# Reading an antibody interface with a DUF2442 protein

The target, a DUF2442 domain-containing protein from Bacillota, presents a surface of strands, loops and short helices to an antibody Fv. The heavy chain covers a patch of strand and loop and reaches a neighbouring leucine, while the light chain lies over a stretch containing glycines, glutamates and an arginine.

Target sequence: MLRPTAVKVEAVCAYQILVEFDNGEKKYFDVEPYIQGEWYGKLRILEYFKKVTTDGFTVVWPDGQDICPDELYDLGKLVS

Starting antibody: VH: QVQLQESGAELVRPGASVKLSCKASGYTFTDYIMNWVKQRPGQGLEWIGNINPFIGKTNYNQKFKDKATLTVDKSSNTAYIQLSSPTSEDSAVYYCTRWDADLDYWGQGTTLTVSA VL: DIQLTQSPALMSASPGEKVTMTCSASSSIDYLYWYQQKPRSSPKPWIYLTDNLVSGVPARFSGSGSGTSYSLTISSMEAEDAATYYCQQEYYSSWTFGGGTKLELK

Predicted complex (target, then binder):
């Protein structure tokens, strides 16, 4: 079975995103552990963090920061 | 205009539990992590812990884990810190601060005095 | 736990002097934050993510560093710069503050 892909995303609070996958699942994902080093450090700025979008595969921020698709799905917490 | 309005000065006896408040306005309360910081007279800043108001998750400095309890009331946009079994070492100014890496806002501080 | 050591604890500078204060971490960190605090006031955010000035902070201030060694520099001291400066780091939502550097006007 192919891994579900991210089709919608929104920031719900500081460093938490809500991701909807193409299989209909919605998961909260904690981004905070990924905000390390210079490239990802900009995500600590909430106004920038809120600009998260999906590319139809995973989640991405305007400068190109993204989350490993396997981790996005496997480590996300189902809403229901 | 973001504002964090902390509760008024408190004078308590040792052992009498105390709860300090921080009322937030001017922003979406659940969007930002709230931190609490202690400063004893003439001394530096100590981080106590934080709370994410959206999910209720708390993180504590290990030094304060058995001393402080952080809570929120989303309906009143208010964060609380409760101090158990206060001693004279707990006499300090307590600040709430709304975290954002490029701009955080600080309350005015609440002075707690624990009498001998 | 990461410890931050600020040096010096106390310093003074005349108007126009260059001021440099340091913050050393017990192990490598990614970013450092600086706060300015004046008497009877809450701390004010001053420098974020090591080298970015908070909006409204005068351009004479700068931050630098990496790894375990960080500094705050004032290119030309002014009277209003007299204050206590604290460094702070954040690691997995845990904060640590340095002990502070008190800067007095000479």
């Amino acid at each position: 079975m192919l891994r579900p892909t991210a089709v919608k995303v929104e920031a719900v609070c500081a460093y938490q995103i809500l991701v909807e996958f193409d299989n209909g699942e919605k998961k909260y994902f904690d981004v905070e552990p990924y905000i390390q080093g210079e490239w990802y450090g900009k995500l600590r700025i909430l106004e920038y963090f809120k600009k998260v979008t999906t590319d139809g595969f995973t989640v991405v921020w305007p400068d190109g920061q993204d989350i490993c698709p396997d981790e996005l799905y496997d480590l996300g917490k189902l809403v229901s | 205009q973001v504002q964090l309005q902390e509760s008024g000065a408190e004078l308590v006896r040792p052992g009498a539990s105390v709860k300090l408040s921080c009322k937030a306005s001017g922003y979406t309360f659940t969007d930002y992590i709230m931190n609490w910081v202690k400063q004893r007279p003439g001394q530096g800043l100590e981080w106590i812990g934080n709370i994410n108001p959206f999910i209720g998750k708390t993180n504590y400095n290990q030094k304060f884990k058995d001393k402080a309890t952080l809570t929120v009331d989303k309906s009143s946009n208010t964060a609380y810190i409760q101090l158990s079994s206060p001693t004279s070492e707990d006499s300090a100014v307590y600040y709430c601060t709304r975290w954002d890496a490029d701009l955080d806002y600080w309350g005015q501080g609440t002075t707690l005095t624990v009498s001998a | 736990d990461i410890q931050l050591t600020q040096s010096p604890a106390l310093m003074s500078a005349s108007p126009g002097e260059k001021v440099t204060m340091t913050c050393s971490a017990s192990s490598s960190i990614d970013y450092l934050y600086w706060y300015q605090q004046k008497p009877r006031s809450s701390p004010k955010p001053w420098i974020y993510l090591t080298d970015n000035l908070v909006s409204g902070v005068p351009a004479r201030f700068s931050g630098s560093g990496s790894g375990t060694s960080y500094s705050l520099t004032i290119s030309s001291m002014e009277a209003e710069d007299a204050a206590t400066y604290y460094c702070q780091q954040e690691y997995y939502s845990s904060w640590t503050f340095g002990g502070g550097t008190k800067l007095e006007l000479k």

All structures and outcomes here come from computational prediction, and none has been confirmed by experiment. Residues are numbered sequentially along each chain, rather than by an antibody scheme. Each variant adds one mutation to the running best and is compared with it.

## The light-chain loops, from target Asp30 to Ile45

With lysine in place of light-chain Tyr92, predicted affinity is about unchanged, and the starting design stays. This CDR-L3 tyrosine only grazes target Glu32 and Gln36. Lysine likewise skims Glu32, forming no salt bridge despite its opposite charge.

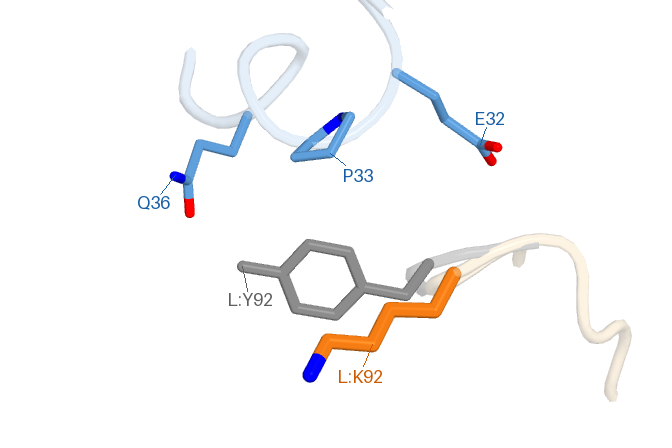
Lysine (orange) in place of light-chain Tyr92 (gray), with target Glu32, Pro33 and Gln36 (blue). The close-ups each come from a single predicted structure, whose polar contacts are dashed; some don't hold up in repeat predictions, and the text doesn't count them.

Glycine in place of light-chain Asp30 is expected to enhance affinity greatly, and this variant becomes the running best. The CDR-L1 aspartate hydrogen-bonds to the backbone of target Gly37, which glycine merely brushes. A few other contacts go too, but target Arg44 gains hydrogen bonds with light-chain Tyr31 and heavy-chain Ala101, and heavy-chain Lys57 pairs with target Asp30. Glycine's flexibility may let the whole interface settle differently.

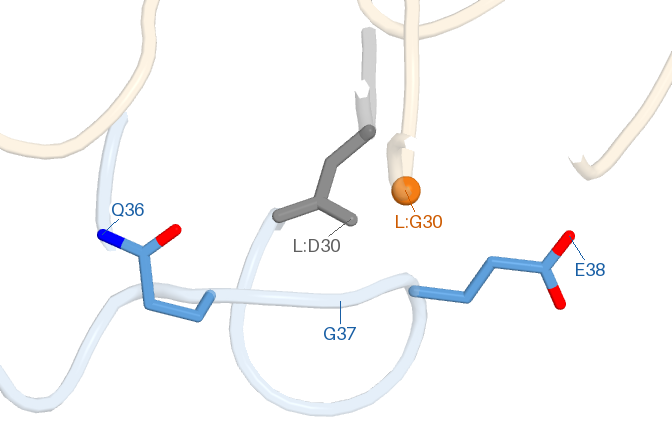
Glycine in place of light-chain Asp30, beside target Gln36, Gly37 and Glu38.

Arginine in place of light-chain Ser93 makes the antibody less likely to bind, by the model. Where serine hardly reaches target Glu32, arginine forms salt bridges with both Glu32 and target Asp30. However, heavy-chain Lys57 and Ala101 lose their new bonds, so the added pairs may cost more than they bring.

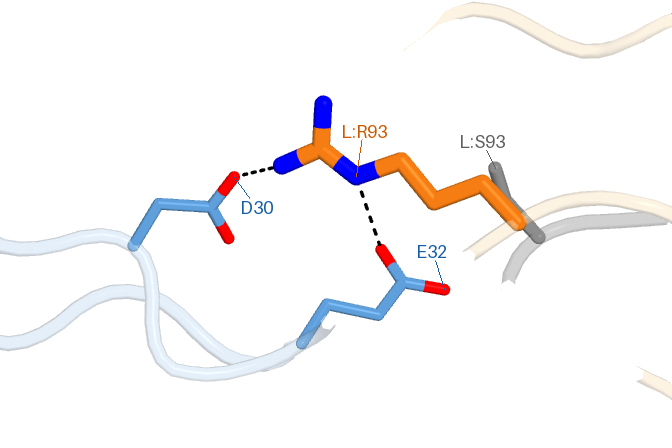
Arginine in place of light-chain Ser93, with target Asp30 and Glu32.

Tyrosine in place of light-chain Leu49 is expected to reduce affinity sharply. This CDR-L2 leucine rests against target Gly41 and Ile45. Tyrosine trades Ile45 for target Lys42 and a hydrogen bond to the Glu38 backbone, while target Arg44 loses its hydrogen bonds with heavy-chain Ala101 and light-chain Tyr31. The ring may be too bulky here.

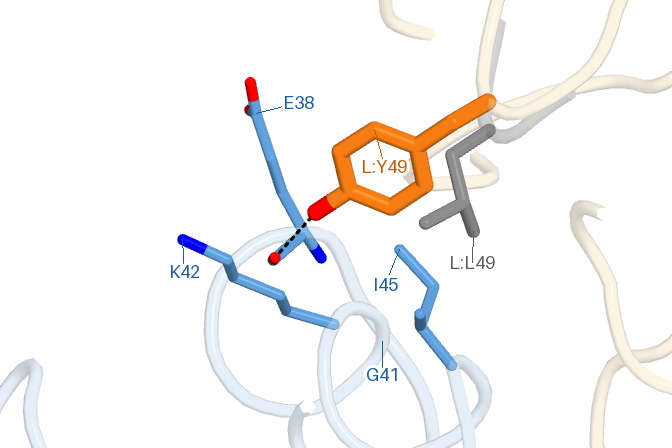
Tyrosine in place of light-chain Leu49, near target Glu38, Gly41, Lys42 and Ile45.

With proline in place of light-chain Gly30, the model finds binding far less likely. It cannot place the antibody reliably, so there are no new contacts to interpret. Proline restricts the backbone, which fits the idea that this loop needs freedom beside target Gly37 and Glu38.

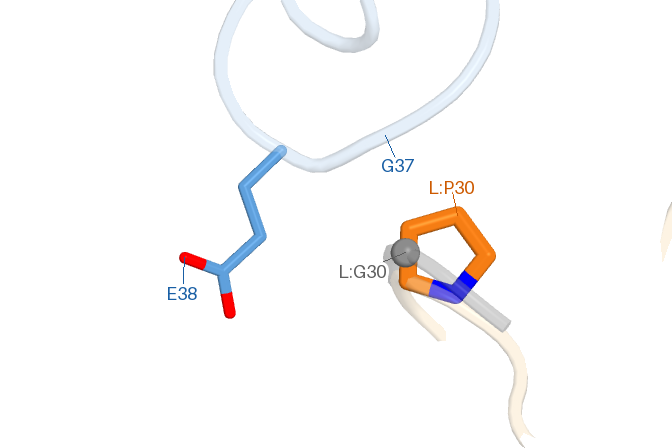
Proline in place of light-chain Gly30, with target Gly37 and Glu38.

## Both chains around target Arg44, Ile45 and Leu46

A large reduction in affinity is expected from methionine in place of heavy-chain Asp102. The CDR-H3 aspartate lies against target Ile45, whereas methionine finds no lasting partner, and heavy-chain Ala101 stops packing against target Arg44. The longer side chain may unsettle the loop.

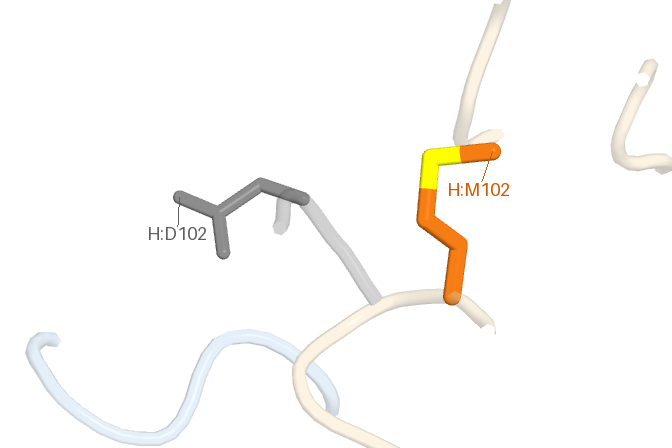
Methionine in place of heavy-chain Asp102, with the earlier antibody overlaid on the new pose.

Aspartate in place of light-chain Tyr92 is expected to reduce affinity. In the running best the tyrosine now leans on target Pro33, while aspartate only skims Gln36. Since lysine is tolerated in the starting design, negative charge near target Glu32 may matter as well as lost packing.

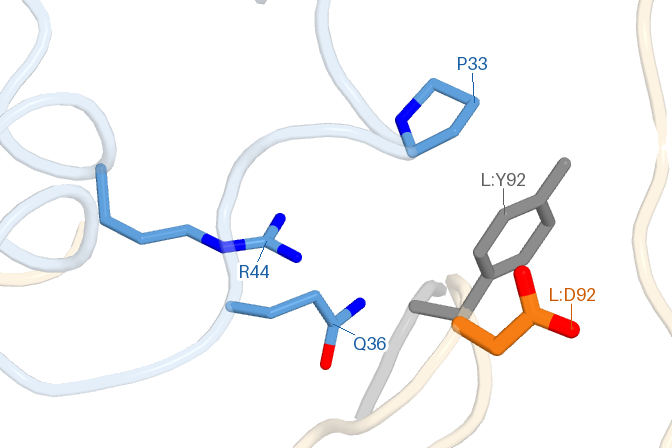
Aspartate in place of light-chain Tyr92, with target Pro33, Gln36 and Arg44.

The variant with serine in place of light-chain Tyr33 is less likely to bind, by the model. Tyrosine has only a glancing contact with target Arg44, and serine has no stable contact. Heavy-chain Ala101 loses its bond to Arg44 and light-chain Tyr31 leaves target Gly37, suggesting that the ring supports its neighbours.

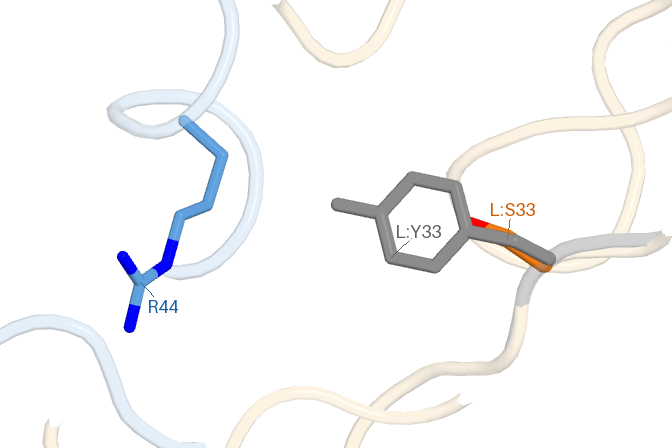
Serine in place of light-chain Tyr33, near target Arg44.

Glutamate in place of heavy-chain Tyr32 reduces predicted affinity. The CDR-H1 ring covers target Leu46, but glutamate scarcely meets Leu46 or Ala14, and the bond from heavy-chain Ala101 to target Arg44 disappears. A carboxylate is probably a poor partner for this nonpolar surface.

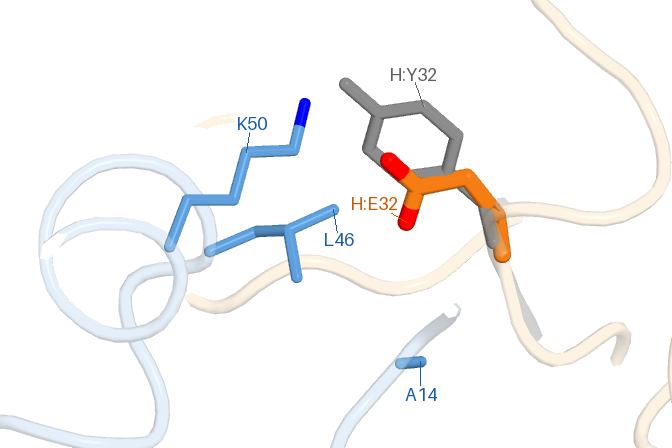
Glutamate in place of heavy-chain Tyr32, with target Ala14, Leu46 and Lys50.

Glutamine in place of heavy-chain Trp99 is expected to enhance affinity and is carried forward. Tryptophan sits against target Tyr15, whereas glutamine makes only faint contact with Tyr15, Arg44 and Leu46. Light-chain Tyr31 also loses its packing against target Gly37. The contacts do not explain this gain.

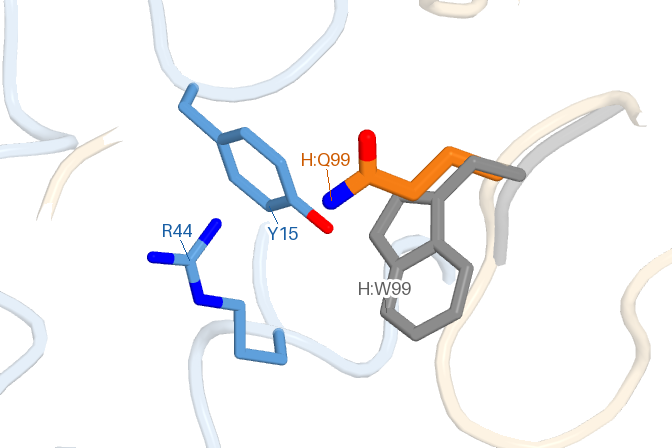
Glutamine in place of heavy-chain Trp99, beside target Tyr15 and Arg44.

By the model, valine in place of light-chain Leu49 leaves the antibody much less likely to bind. Valine keeps target Ile45 but loses Gly41. Other contacts go as well, including the hydrogen bond from heavy-chain Asp100 to the target Leu46 backbone. With tyrosine also disfavoured, this site seems to need leucine's size and shape.

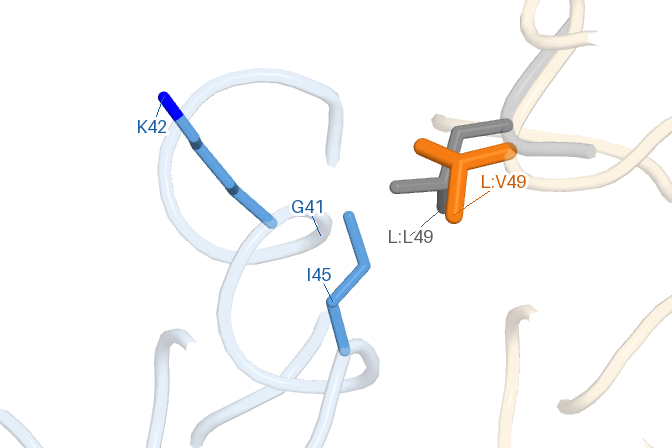
Valine in place of light-chain Leu49, with target Gly41, Lys42 and Ile45.

## The heavy-chain loops CDR-H1 and CDR-H3

Tryptophan in place of heavy-chain Asp31 makes binding more likely, by the model, and joins the running best. Aspartate's contact at this stage is a backbone-to-backbone hydrogen bond with target Ala14. Tryptophan keeps it and spreads across target Ala11, Val12, Cys13, Leu46 and Lys50. Covering this largely nonpolar patch plausibly outweighs the loosening of heavy-chain Asp102 from target Ile45.

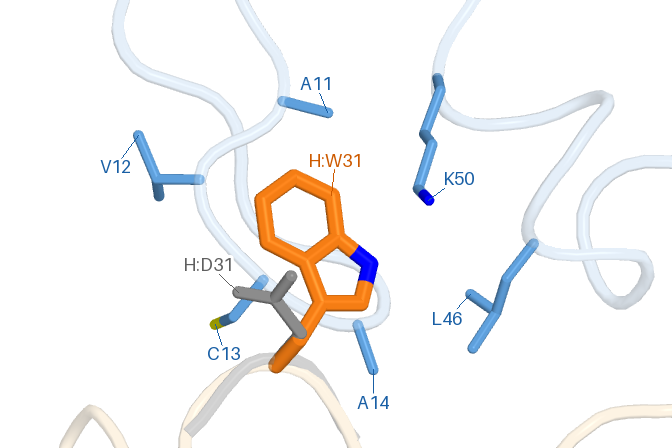
Tryptophan in place of heavy-chain Asp31, with target Ala11 through Ala14, Leu46 and Lys50.

Alanine in place of heavy-chain Asp102 has little effect on expected affinity and is not kept. Aspartate now only grazes target Ile45, and alanine makes no lasting contact, though heavy-chain Ile55 gains packing against target Gln16. The earlier methionine penalty may therefore reflect bulk more than lost charge, although the surrounding design has changed.

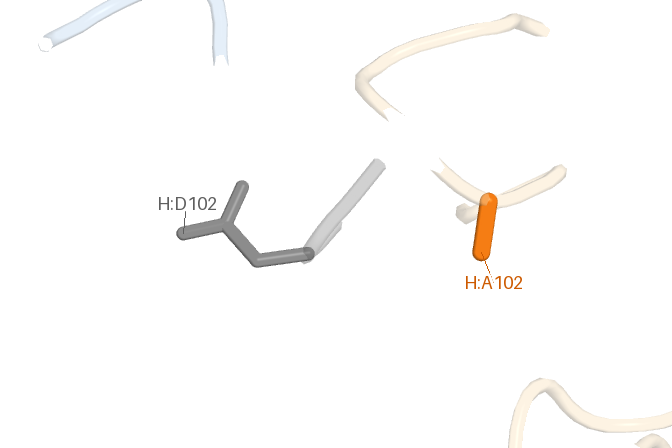
Alanine in place of heavy-chain Asp102, with the earlier antibody overlaid on the new pose.

## Target Arg44 and the rim of the interface

Serine in place of light-chain Tyr31 is expected to reduce affinity. Tyrosine lies across target Gly37, Gly41 and Arg44 and hydrogen-bonds to Arg44 and the Ile35 backbone. Serine keeps none of this, probably because its hydroxyl cannot reach as far and it has no ring to pack.

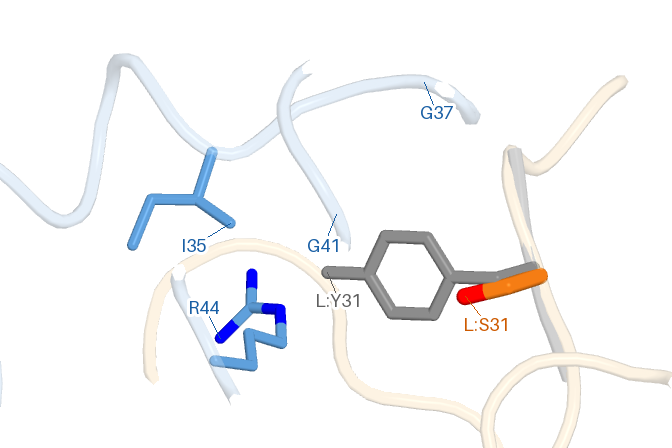
Serine in place of light-chain Tyr31, with target Ile35, Gly37, Gly41 and Arg44.

Lysine in place of light-chain Tyr92, now on the current running best, again leaves predicted affinity about level and is not adopted. Packing against target Pro33 and Gln36 goes, but the backbone hydrogen bond to target Arg44 survives. Heavy-chain Gln99 gains a hydrogen bond to target Tyr15 as heavy-chain Lys57 loses its salt bridge, so the changes may cancel.

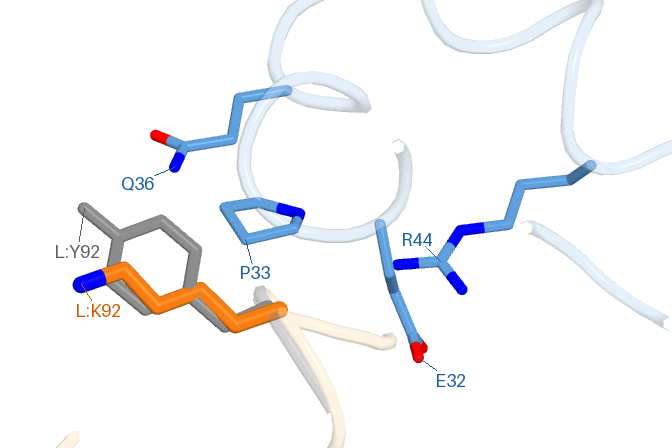
Lysine in place of light-chain Tyr92, with target Glu32, Pro33, Gln36 and Arg44.

With valine in place of heavy-chain Ala101, the antibody is modelled as less likely to bind. Both residues nestle against target Arg44 and Ile45, but valine lacks the backbone hydrogen bond to Arg44, and light-chain Tyr91 leaves target Gln36. The branched side chain may hold the backbones apart.

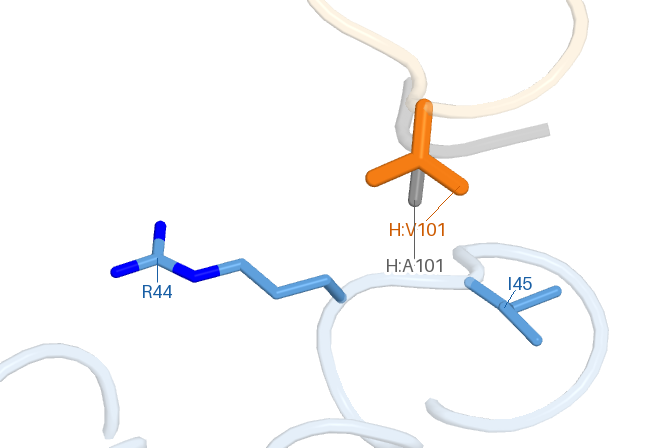
Valine in place of heavy-chain Ala101, beside target Arg44 and Ile45.

Lysine in place of light-chain Glu90 is expected to reduce affinity severely. Glutamate packs against target Arg44 and forms a salt bridge with it, while the lysine variant yields no dependable binding arrangement. Repulsion between the positive charges is a likely cause.

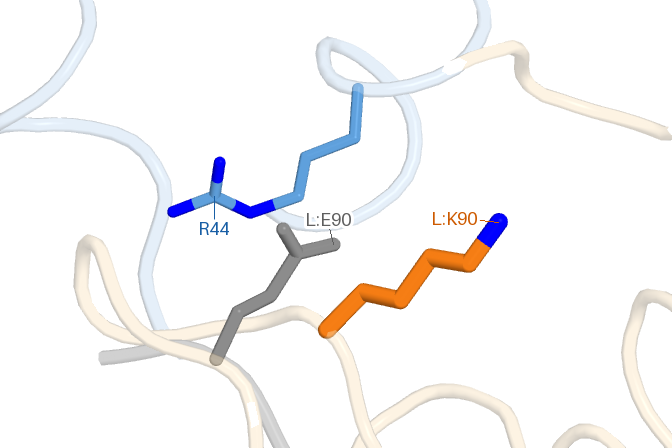
Lysine in place of light-chain Glu90, with target Arg44.

Expected affinity hardly moves with valine in place of heavy-chain Ile55, and the running best stands. This CDR-H2 isoleucine only brushes target Gln16, and valine has no persistent contact, so there appears to be little to lose.

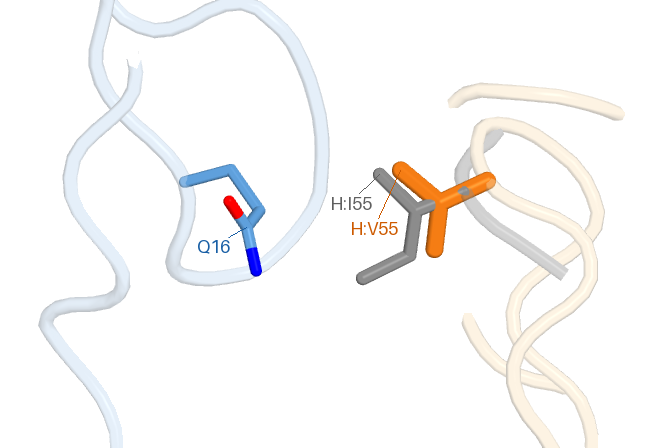
Valine in place of heavy-chain Ile55, near target Gln16.

## The interface as a whole

The best design overall carries glycine in place of light-chain Asp30, glutamine in place of heavy-chain Trp99 and tryptophan in place of heavy-chain Asp31. By the model, it is far more likely to bind than the starting antibody, and its interface is predicted with confidence.

Final antibody: VH: QVQLQESGAELVRPGASVKLSCKASGYTFTWYIMNWVKQRPGQGLEWIGNINPFIGKTNYNQKFKDKATLTVDKSSNTAYIQLSSPTSEDSAVYYCTRQDADLDYWGQGTTLTVSA VL: DIQLTQSPALMSASPGEKVTMTCSASSSIGYLYWYQQKPRSSPKPWIYLTDNLVSGVPARFSGSGSGTSYSLTISSMEAEDAATYYCQQEYYSSWTFGGGTKLELK

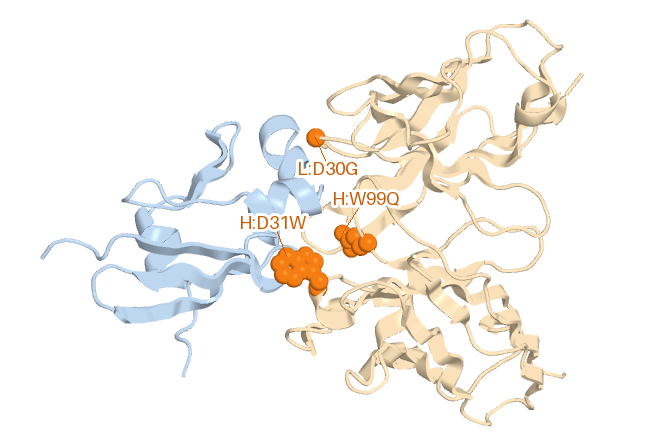
The final complex, with the target pale blue, the antibody pale orange and the mutated side chains as orange spheres.

The predictions favour a binder that surrounds target Arg44 with an acidic side chain at light-chain 90, tyrosine at light-chain 31 and a small alanine at heavy-chain 101 for a close backbone approach. Light-chain Tyr33 appears to support this arrangement. The target's nonpolar surfaces call for fitted partners: leucine at light-chain 49 against Gly41 and Ile45, tyrosine at heavy-chain 32 against Leu46, and tryptophan at heavy-chain 31 over Ala11 to Cys13. Flexible glycine is preferred at light-chain 30, and glutamine over tryptophan at heavy-chain 99.

In the light chain, the predictions argue against positive charge at 90 or 93, negative charge at 92, proline at 30 and a larger or smaller residue at 49. In the heavy chain, they disfavour an acid at 32 and extra bulk at 101 or 102. Lightly engaged positions, such as heavy-chain 55 and 102, tolerate trimming, and new contacts look most useful when they leave the bonds around target Arg44 intact.